# Side-chain swaps in a nanobody against a DUF721 protein

A tryptophan sits at one end of a helical patch on the target, a DUF721 domain-containing protein from FCB group bacteria. The patch mixes hydrophobic and charged side chains, and the binder facing it is a nanobody.

Target: MTEDPNVTRLKKSTTLGDALRELVRNLGMEGKLEEQQAVERWPRVVGERVAAHARAVFFDGGKLFVECDSATWSQELHYMKPDILNRLDRSFGRPLVRDIIFTNTRR

Starting nanobody: QLQLVESGGGLVQAGGSMRLSCAASRNSFLMYQGWHRQAPGKQRELVAKIYGTKIDEADSVKGRFTISRDNTKNTVYLQMNSLKVEDTAVYYCAAREVGSPDLYWGQGTQVTVSS

Predicted complex (target, then binder):
């Protein structure tokens, strides 16, 4: 007698992963997790040299905000935006980041 | 230093095709990637380029040559179709990284188109 019918019925239940996602959504933390994912992934996508001069600082409403060291960096990365977005999409496996806003830190 | 290594050159009959490759030594964003060529006794000339994401091809090769890029391999390609004897030259890869003024050149690869 090694079978447990409760184990079989439990496969109908919400998995731990599903329950955690539901909890995150219910506590209003989904936007914060997306921000952490987008900001954290930026250096991996653009590489260390670019990340040292252009830092992801904020993500909201599908827009990733990136502060650049100079106008040259912000202008040239702006031209590269379609390529960067494609790399981000591949990294996430979905189009989480829909746009990137490049600014200068000026300070 | 960014290093660029060309490959794919050689001898080909007129009307044939050939693909050149230029591999970059590191994973970097390249603001400029271009193919230039120099025939004997002539000045080096632009053949095709990518600036940011904008592609531009010289009039003399338009419709016959295509530049493309594979960012996962840090490699730019020049697909050369309908080759003519006039395309005989040393082909050089050139690149510049985002945020840098420095233009880097490969050592060149010979393309010889026989009639």
């Amino acid at each position: 007698m090694t079978e447990d019918p409760n184990v079989t019925r439990l496969k109908k239940s919400t998995t731990l992963g599903d329950a955690l996602r539901e909890l995150v959504r219910n506590l209003g933390m989904e936007g914060k997790l997306e921000e952490q994912q987008a900001v954290e992934r930026w250096p991996r996508v653009v590489g260390e040299r670019v990340a040292a001069h252009a830092r992801a600082v904020f993500f909201d409403g599908g827009k990733l905000f990136v502060e650049c060291d100079s106008a040259t960096w912000s202008q040239e990365l702006h031209y590269m935006k379609p390529d960067i977005l494609n790399r981000l999409d591949r990294s996430f496996g979905r189009p989480l980041v829909r746009d990137i806003i490049f600014t200068n830190t000026r300070r | 230093q960014l290093q660029l290594v060309e490959s794919g050159g050689g001898l080909v009959q007129a009307g044939g095709s050939m693909r050149l490759s230029c591999a970059a030594s590191r994973n970097s964003f390249l603001m400029y990637q271009g193919w230039h060529r120099q025939a004997p006794g002539k000045q080096r000339e632009l053949v095709a380029k990518i600036y940011g994401t904008k592609i531009d091809e010289a009039d003399s090769v338009k419709g016959r040559f295509t530049i493309s890029r594979d960012n996962t391999k840090n490699t730019v390609y020049l697909q050369m179709n309908s080759l003519k004897v006039e395309d005989t030259a040393v082909y050089y890869c050139a690149a510049r990284e985002v945020g840098s003024p420095d233009l880097y050149w490969g050592q060149g690869t010979q393309v010889t188109v026989s009639s």

All structures and binding outcomes here come from computation, and none has been measured. Numbering is sequential along each chain, without an antibody scheme. Each mutant is compared with the parent, the best design up to that point.

At the start, the binder's CDR1 loop lays F29 and M31 against the target, CDR2 contributes Y51, and framework N71 hydrogen-bonds to target D83. CDR3 residues 96 to 99 meet the tryptophan, W73, and its neighbours.

## L30D+T53V+G99D

Does L30D+T53V+G99D make a better binder? No, a far worse one is predicted. In the parent, L30 and T53 only graze the target, while the G99 backbone hydrogen-bonds to target E76. The mutant cannot be placed reliably. An aspartate near E76 could be repelled, but the three swaps are not separated.

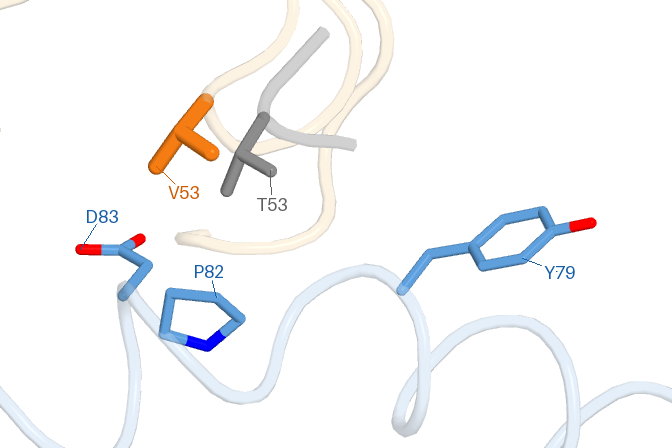
T53V with the mutant laid onto the parent's pose, showing the old side chain in gray, the new in orange and target Y79, P82 and D83 in blue. The close-ups each come from a single predicted structure, whose polar contacts are dashed; the text counts only contacts that most of the models share.

## R96H+V98F+G99Y

What does R96H+V98F+G99Y do to binding? Predicted binding is greatly reduced. The parent's R96 forms a salt bridge with target E76, and V98 rests against target W73 and L77. No dependable pose remains, perhaps because CDR3 loses a charge while taking on two bulky rings.

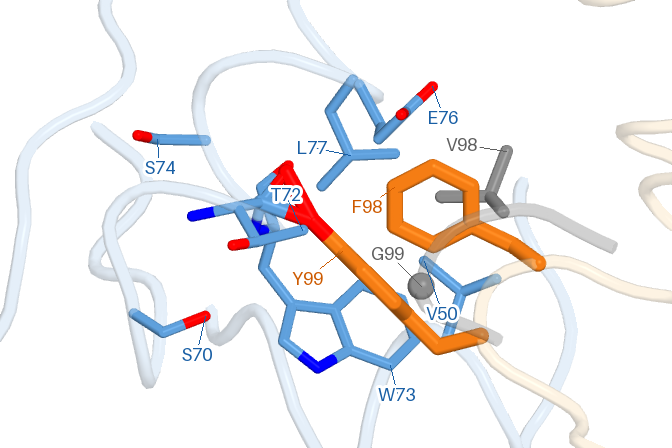
V98F and G99Y near target V50, W73, E76 and L77.

## V98S

If we make V98S, do we lose affinity? Yes, predicted affinity falls sharply. Valine covers target W73 and L77 while its backbone bonds to target R49. Serine has the same backbone, yet its position is uncertain, suggesting that the hydrophobic side chain helps seat the loop.

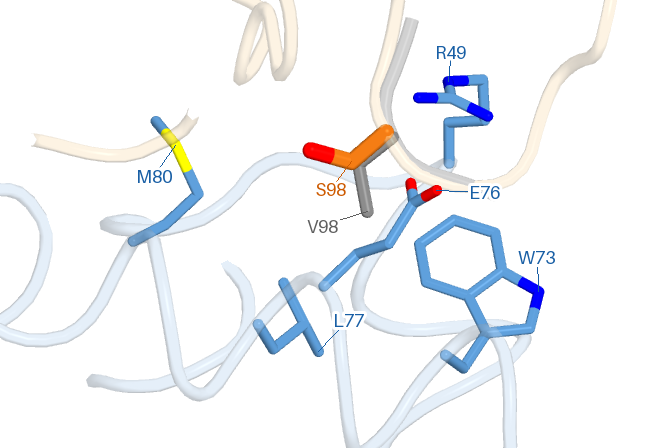
V98S among target R49, W73, E76, L77 and M80.

## R96N

Does R96N improve the binder? No, it is modelled as worse. Asparagine is short and neutral, so it cannot reproduce arginine's salt bridge to target E76. That probably explains why no clear binding arrangement emerges.

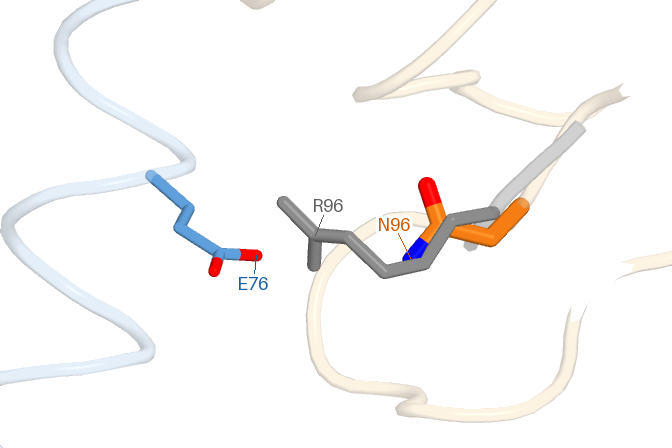
R96N beside target E76.

## F29D+M31V+Y51L

How does F29D+M31V+Y51L affect binding? Computed binding is much weaker. The parent's F29 lies against target V46, M80, D83, I84 and R87, and both M31 and Y51 touch target Y79. The mutant has no trustworthy pose. A carboxylate on F29's largely hydrophobic patch is a plausible cost, though the other swaps may contribute.

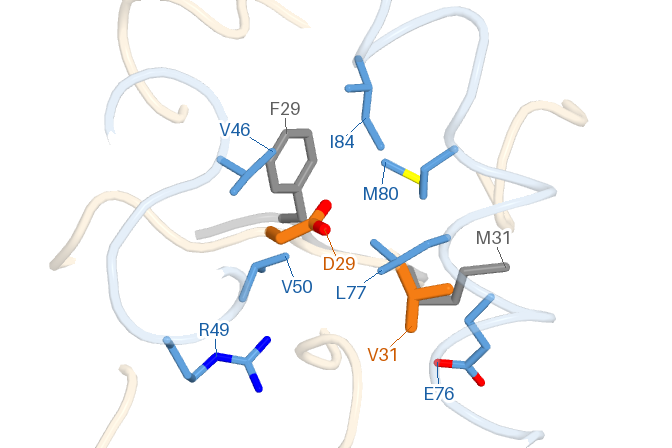
F29D and M31V, laid onto the parent's pose, near target V46, E76, M80 and I84.

## T53G

Do we lose affinity with T53G? No, we are predicted to gain it. In CDR2, threonine only brushes target Y79, and glycine makes no lasting contact. Elsewhere, binder framework R69 gains a salt bridge to target D83, so the benefit may come from a small shift in fit. This mutant becomes the parent.

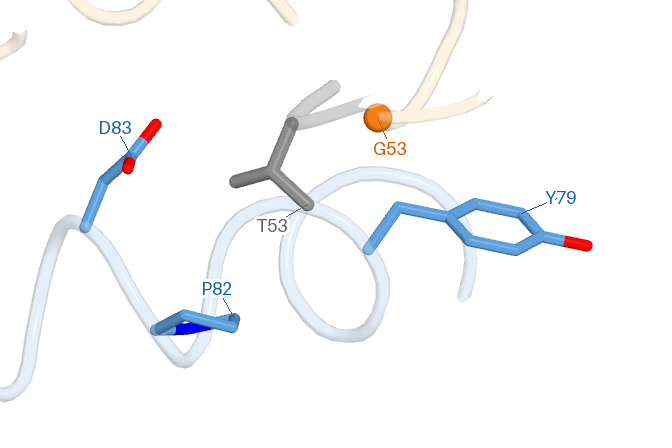
T53G near target Y79, P82 and D83.

## V98L

Is the binder better with V98L? No, it is predicted to be worse. Leucine keeps the backbone bond to target R49 and touches target W73, E76 and L77, where this parent's valine touches E76, L77 and M80. Binder E97 stops resting on R49, so the longer side chain may nudge the loop.

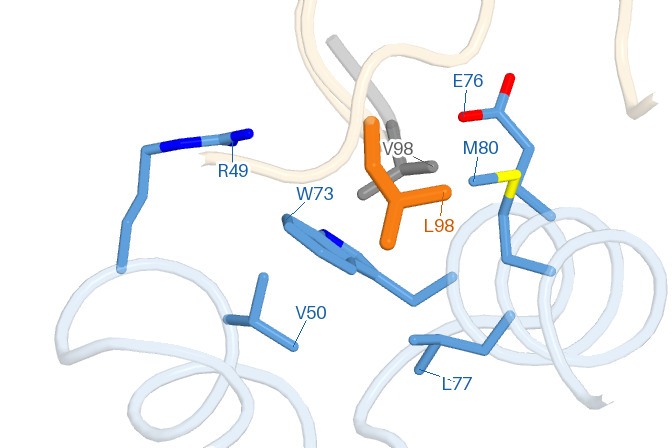
V98L among target R49, W73, E76, L77 and M80.

## L30F

What is the consequence of L30F? Predicted binding is enhanced. Both side chains at this CDR1 position merely skim target M80, and binder R69 loses its bridge to target D83, so the contacts do not explain the gain. L30F joins T53G in the parent.

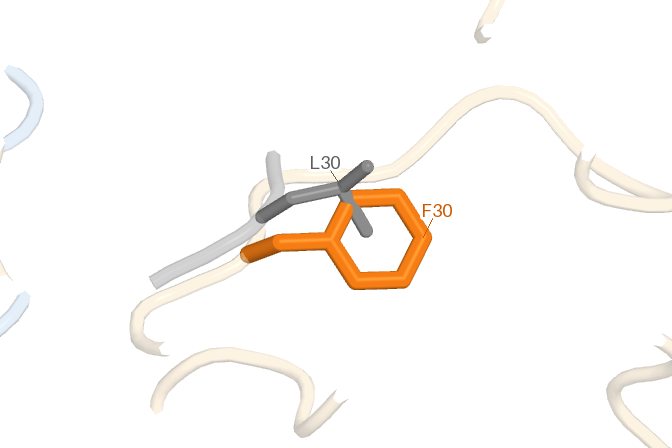
L30F, with no target residue close enough to draw.

## R96K

If we make R96K, does affinity suffer? Yes, modelled affinity falls. Lysine keeps the salt bridge to target E76, but other contacts shift: binder R69 regains target D83, for example, while binder N27 loses its hydrogen bond to target R87. Charge alone seems insufficient, and arginine's reach and flat, forked tip may matter.

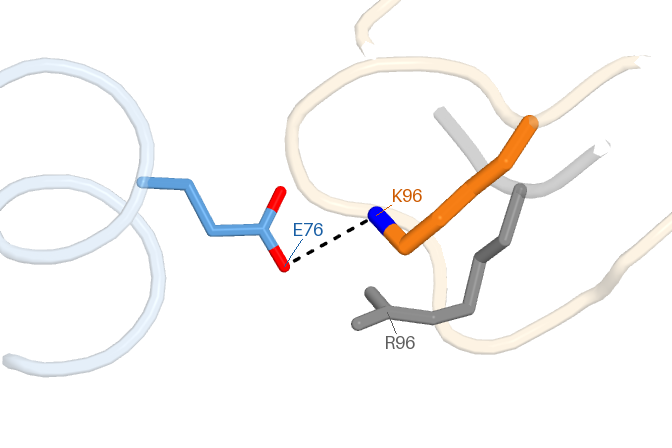
R96K beside target E76.

## G99K

Does G99K make a better binder? No, the prediction is a far worse one. Lysine keeps the backbone bond to target E76 and adds contacts with target R49, T72 and W73, while binder E97 loses its packing against R49. The extra contacts do not explain the drop. The loop may need glycine's small size or backbone freedom.

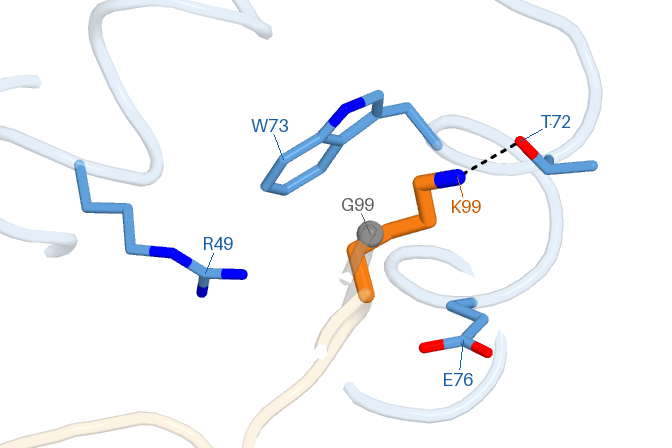
G99K against target R49, T72, W73 and E76.

## F29L+G52A+G53T

What does F29L+G52A+G53T mean for binding? Computed binding improves. Compared with phenylalanine, L29 keeps target V46, I84 and R87, gives up M80 and D83, and reaches V50. A52 settles against target Y79, which glycine hardly met, and the restored T53 touches target P82. Binder S28 gains a backbone bond to target R87, and the R69 bridge returns. No single swap can take the credit, and all three pass into the parent.

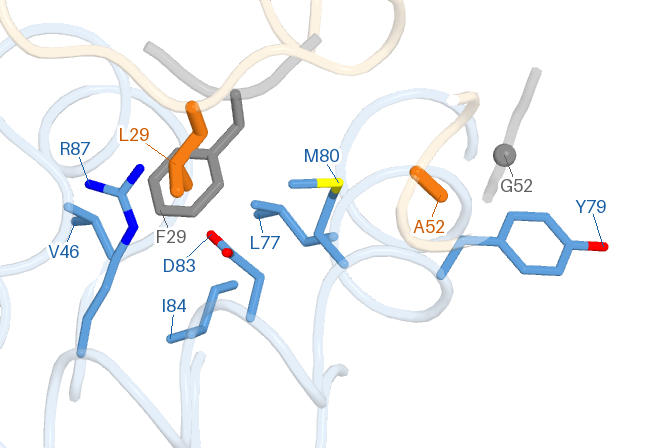
F29L and G52A near target V46, Y79, M80, I84 and R87.

## L29F+F30Y+R96M

Does L29F+F30Y+R96M cost affinity? Yes, predicted affinity drops steeply, and no reliable pose is found. Phenylalanine at 29 is tolerated in earlier parents, and F30 has little target contact. Suspicion therefore falls on neutral M96, which cannot bridge to target E76, although that swap is not isolated.

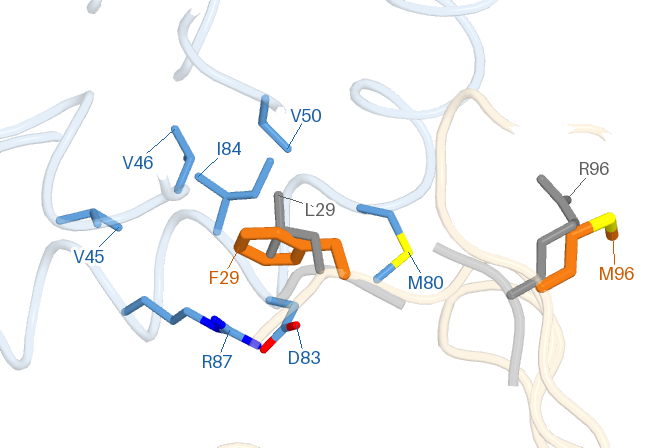
L29F and R96M, with target V46, V50, M80, I84 and R87.

## M31N+R96H+G99Y

Does M31N+R96H+G99Y improve on the parent? No, it is expected to bind far worse. The parent's M31 spans target E76, Y79 and M80, and R96 and G99 also engage E76. The mutant's placement is unresolved, possibly because three partners of one glutamate change together.

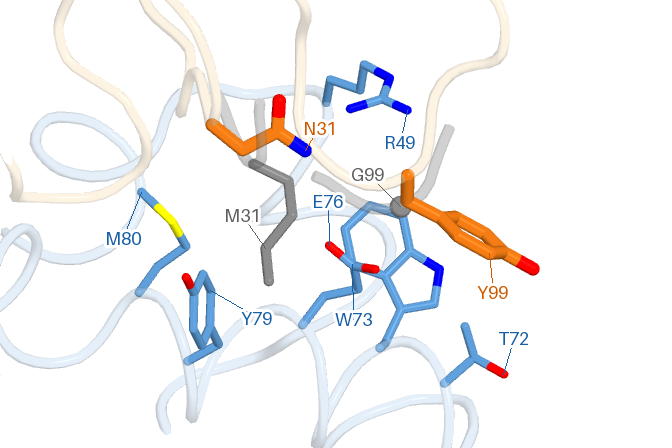
G99Y and M31N near target W73, E76, Y79 and M80.

## G99L

How does binding respond to G99L? It is predicted to weaken greatly. Leucine retains the backbone bond to target E76 and leans on target T72 and W73, but binder V98 leaves W73 and L77 for M80. As with lysine, a side chain here appears to disturb its CDR3 neighbours, and E97 again loses its packing against target R49.

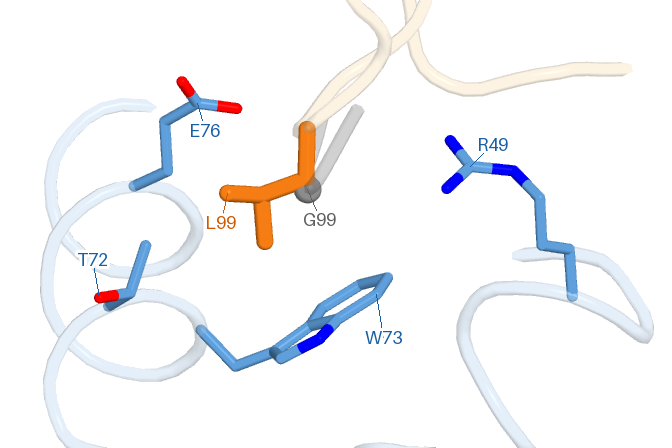
G99L against target R49, T72, W73 and E76.

## T53V+R96P+E97R

If we make T53V+R96P+E97R, do we lose affinity? Yes, computed affinity falls a long way. The original residues meet target P82, E76 and R49 respectively, and the mutant has no convincing pose. Proline removes a charge and constrains the backbone, while R97 may repel R49, but their shares of the loss are unknown.

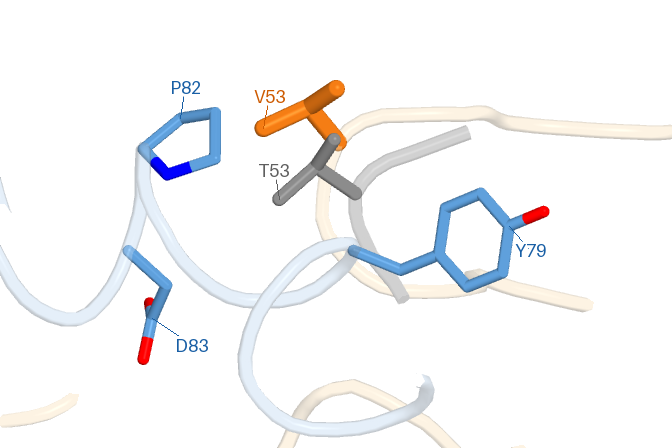
T53V, laid onto the parent's pose, near target Y79, P82 and D83.

## E57Y+V98L+S100E

Is E57Y+V98L+S100E a better binder? No, it is modelled as a worse one. Position 57 has no stable target contact either way. L98 adds target E76 and M80 to valine's contacts, and E100 forms a salt bridge to target R49 where serine had no partner. These additions do not explain the decline, which does agree with V98L alone.

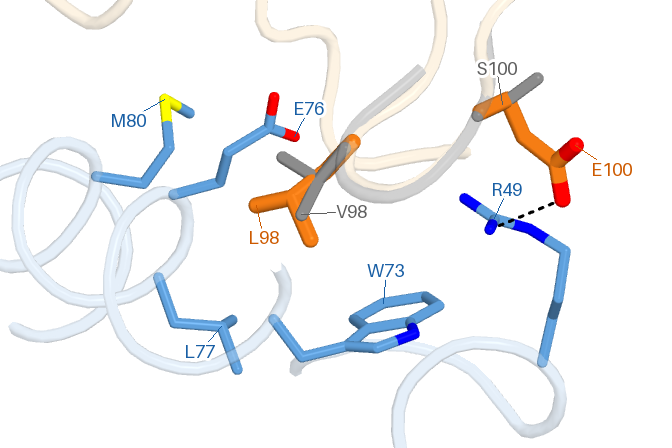
V98L and S100E among target R49, W73, E76, L77 and M80.

## R96Y

What follows from R96Y? Predicted binding is much reduced. The salt bridge to target E76 disappears, and tyrosine finds no lasting contact in its place. Binder R26 also comes close to target R49, where like charges may add to the cost.

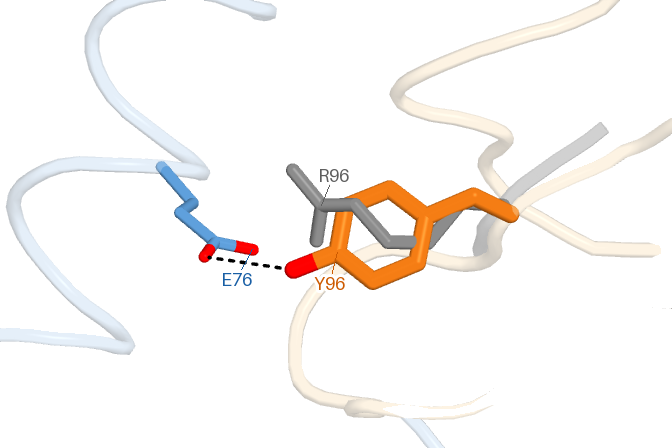
R96Y with target E76.

## N27D+L29I+F30W

Do we give up affinity with N27D+L29I+F30W? Yes, the predicted loss is large. D27 turns a hydrogen bond with target R87 into a salt bridge. Unlike F30, W30 occupies the patch at target V46, V50 and I84, which L29 had covered, leaving I29 against D83 and R87. Binder M31 loses target E76 and Y79. This CDR1 rearrangement may cost more than it adds, though no one swap can be blamed.

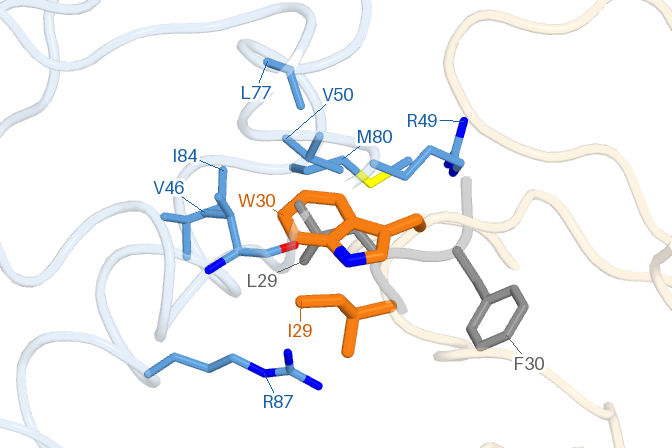
L29I and F30W near target V46, V50, M80, I84 and R87.

## F29L+L30F+G52A relative to the start

The best design overall is the parent produced by F29L+G52A+G53T. With position 53 back at threonine, it differs from the start by F29L+L30F+G52A. It is predicted to bind far better than the start, and its interface is modelled with confidence.

Final nanobody: QLQLVESGGGLVQAGGSMRLSCAASRNSLFMYQGWHRQAPGKQRELVAKIYATKIDEADSVKGRFTISRDNTKNTVYLQMNSLKVEDTAVYYCAAREVGSPDLYWGQGTQVTVSS

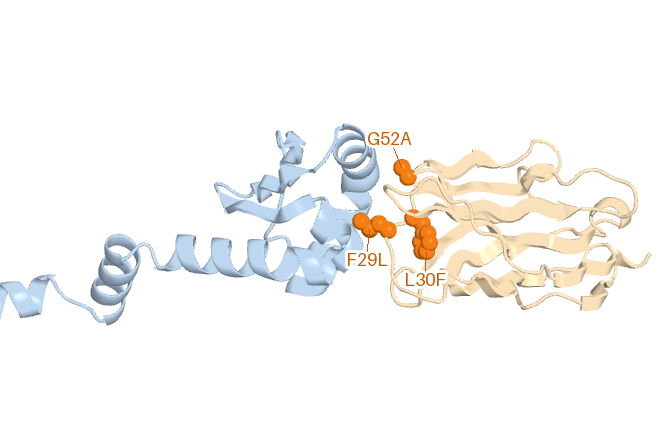
The whole final complex, with the target pale blue, the binder pale orange and the side chains that differ from the start as orange spheres.

## What this target wants from a binder

In CDR3, the predictions favor arginine at 96 to pair with target E76, a compact hydrophobic valine at 98 against target W73 and L77, and glycine at 99, bonding to E76 through its backbone.

In CDR1, they favor hydrophobic side chains: leucine at 29 on target V46, V50 and I84, phenylalanine at 30 despite its scant contact, and methionine at 31 across target E76, Y79 and M80. In CDR2, small A52 and T53 meet target Y79 and P82, though their benefit is seen only together with L29. Around these, binder N27, S28, R69 and N71 supply polar contacts to target D83 and R87.

The predictions argue against replacing R96, even with lysine, against a polar or larger residue at 98, and against a side chain at 99. Combinations with aspartate at 29 or tryptophan at 30 also fare poorly. Extra contacts are no guarantee of better predicted binding, especially when they displace those of neighbouring residues.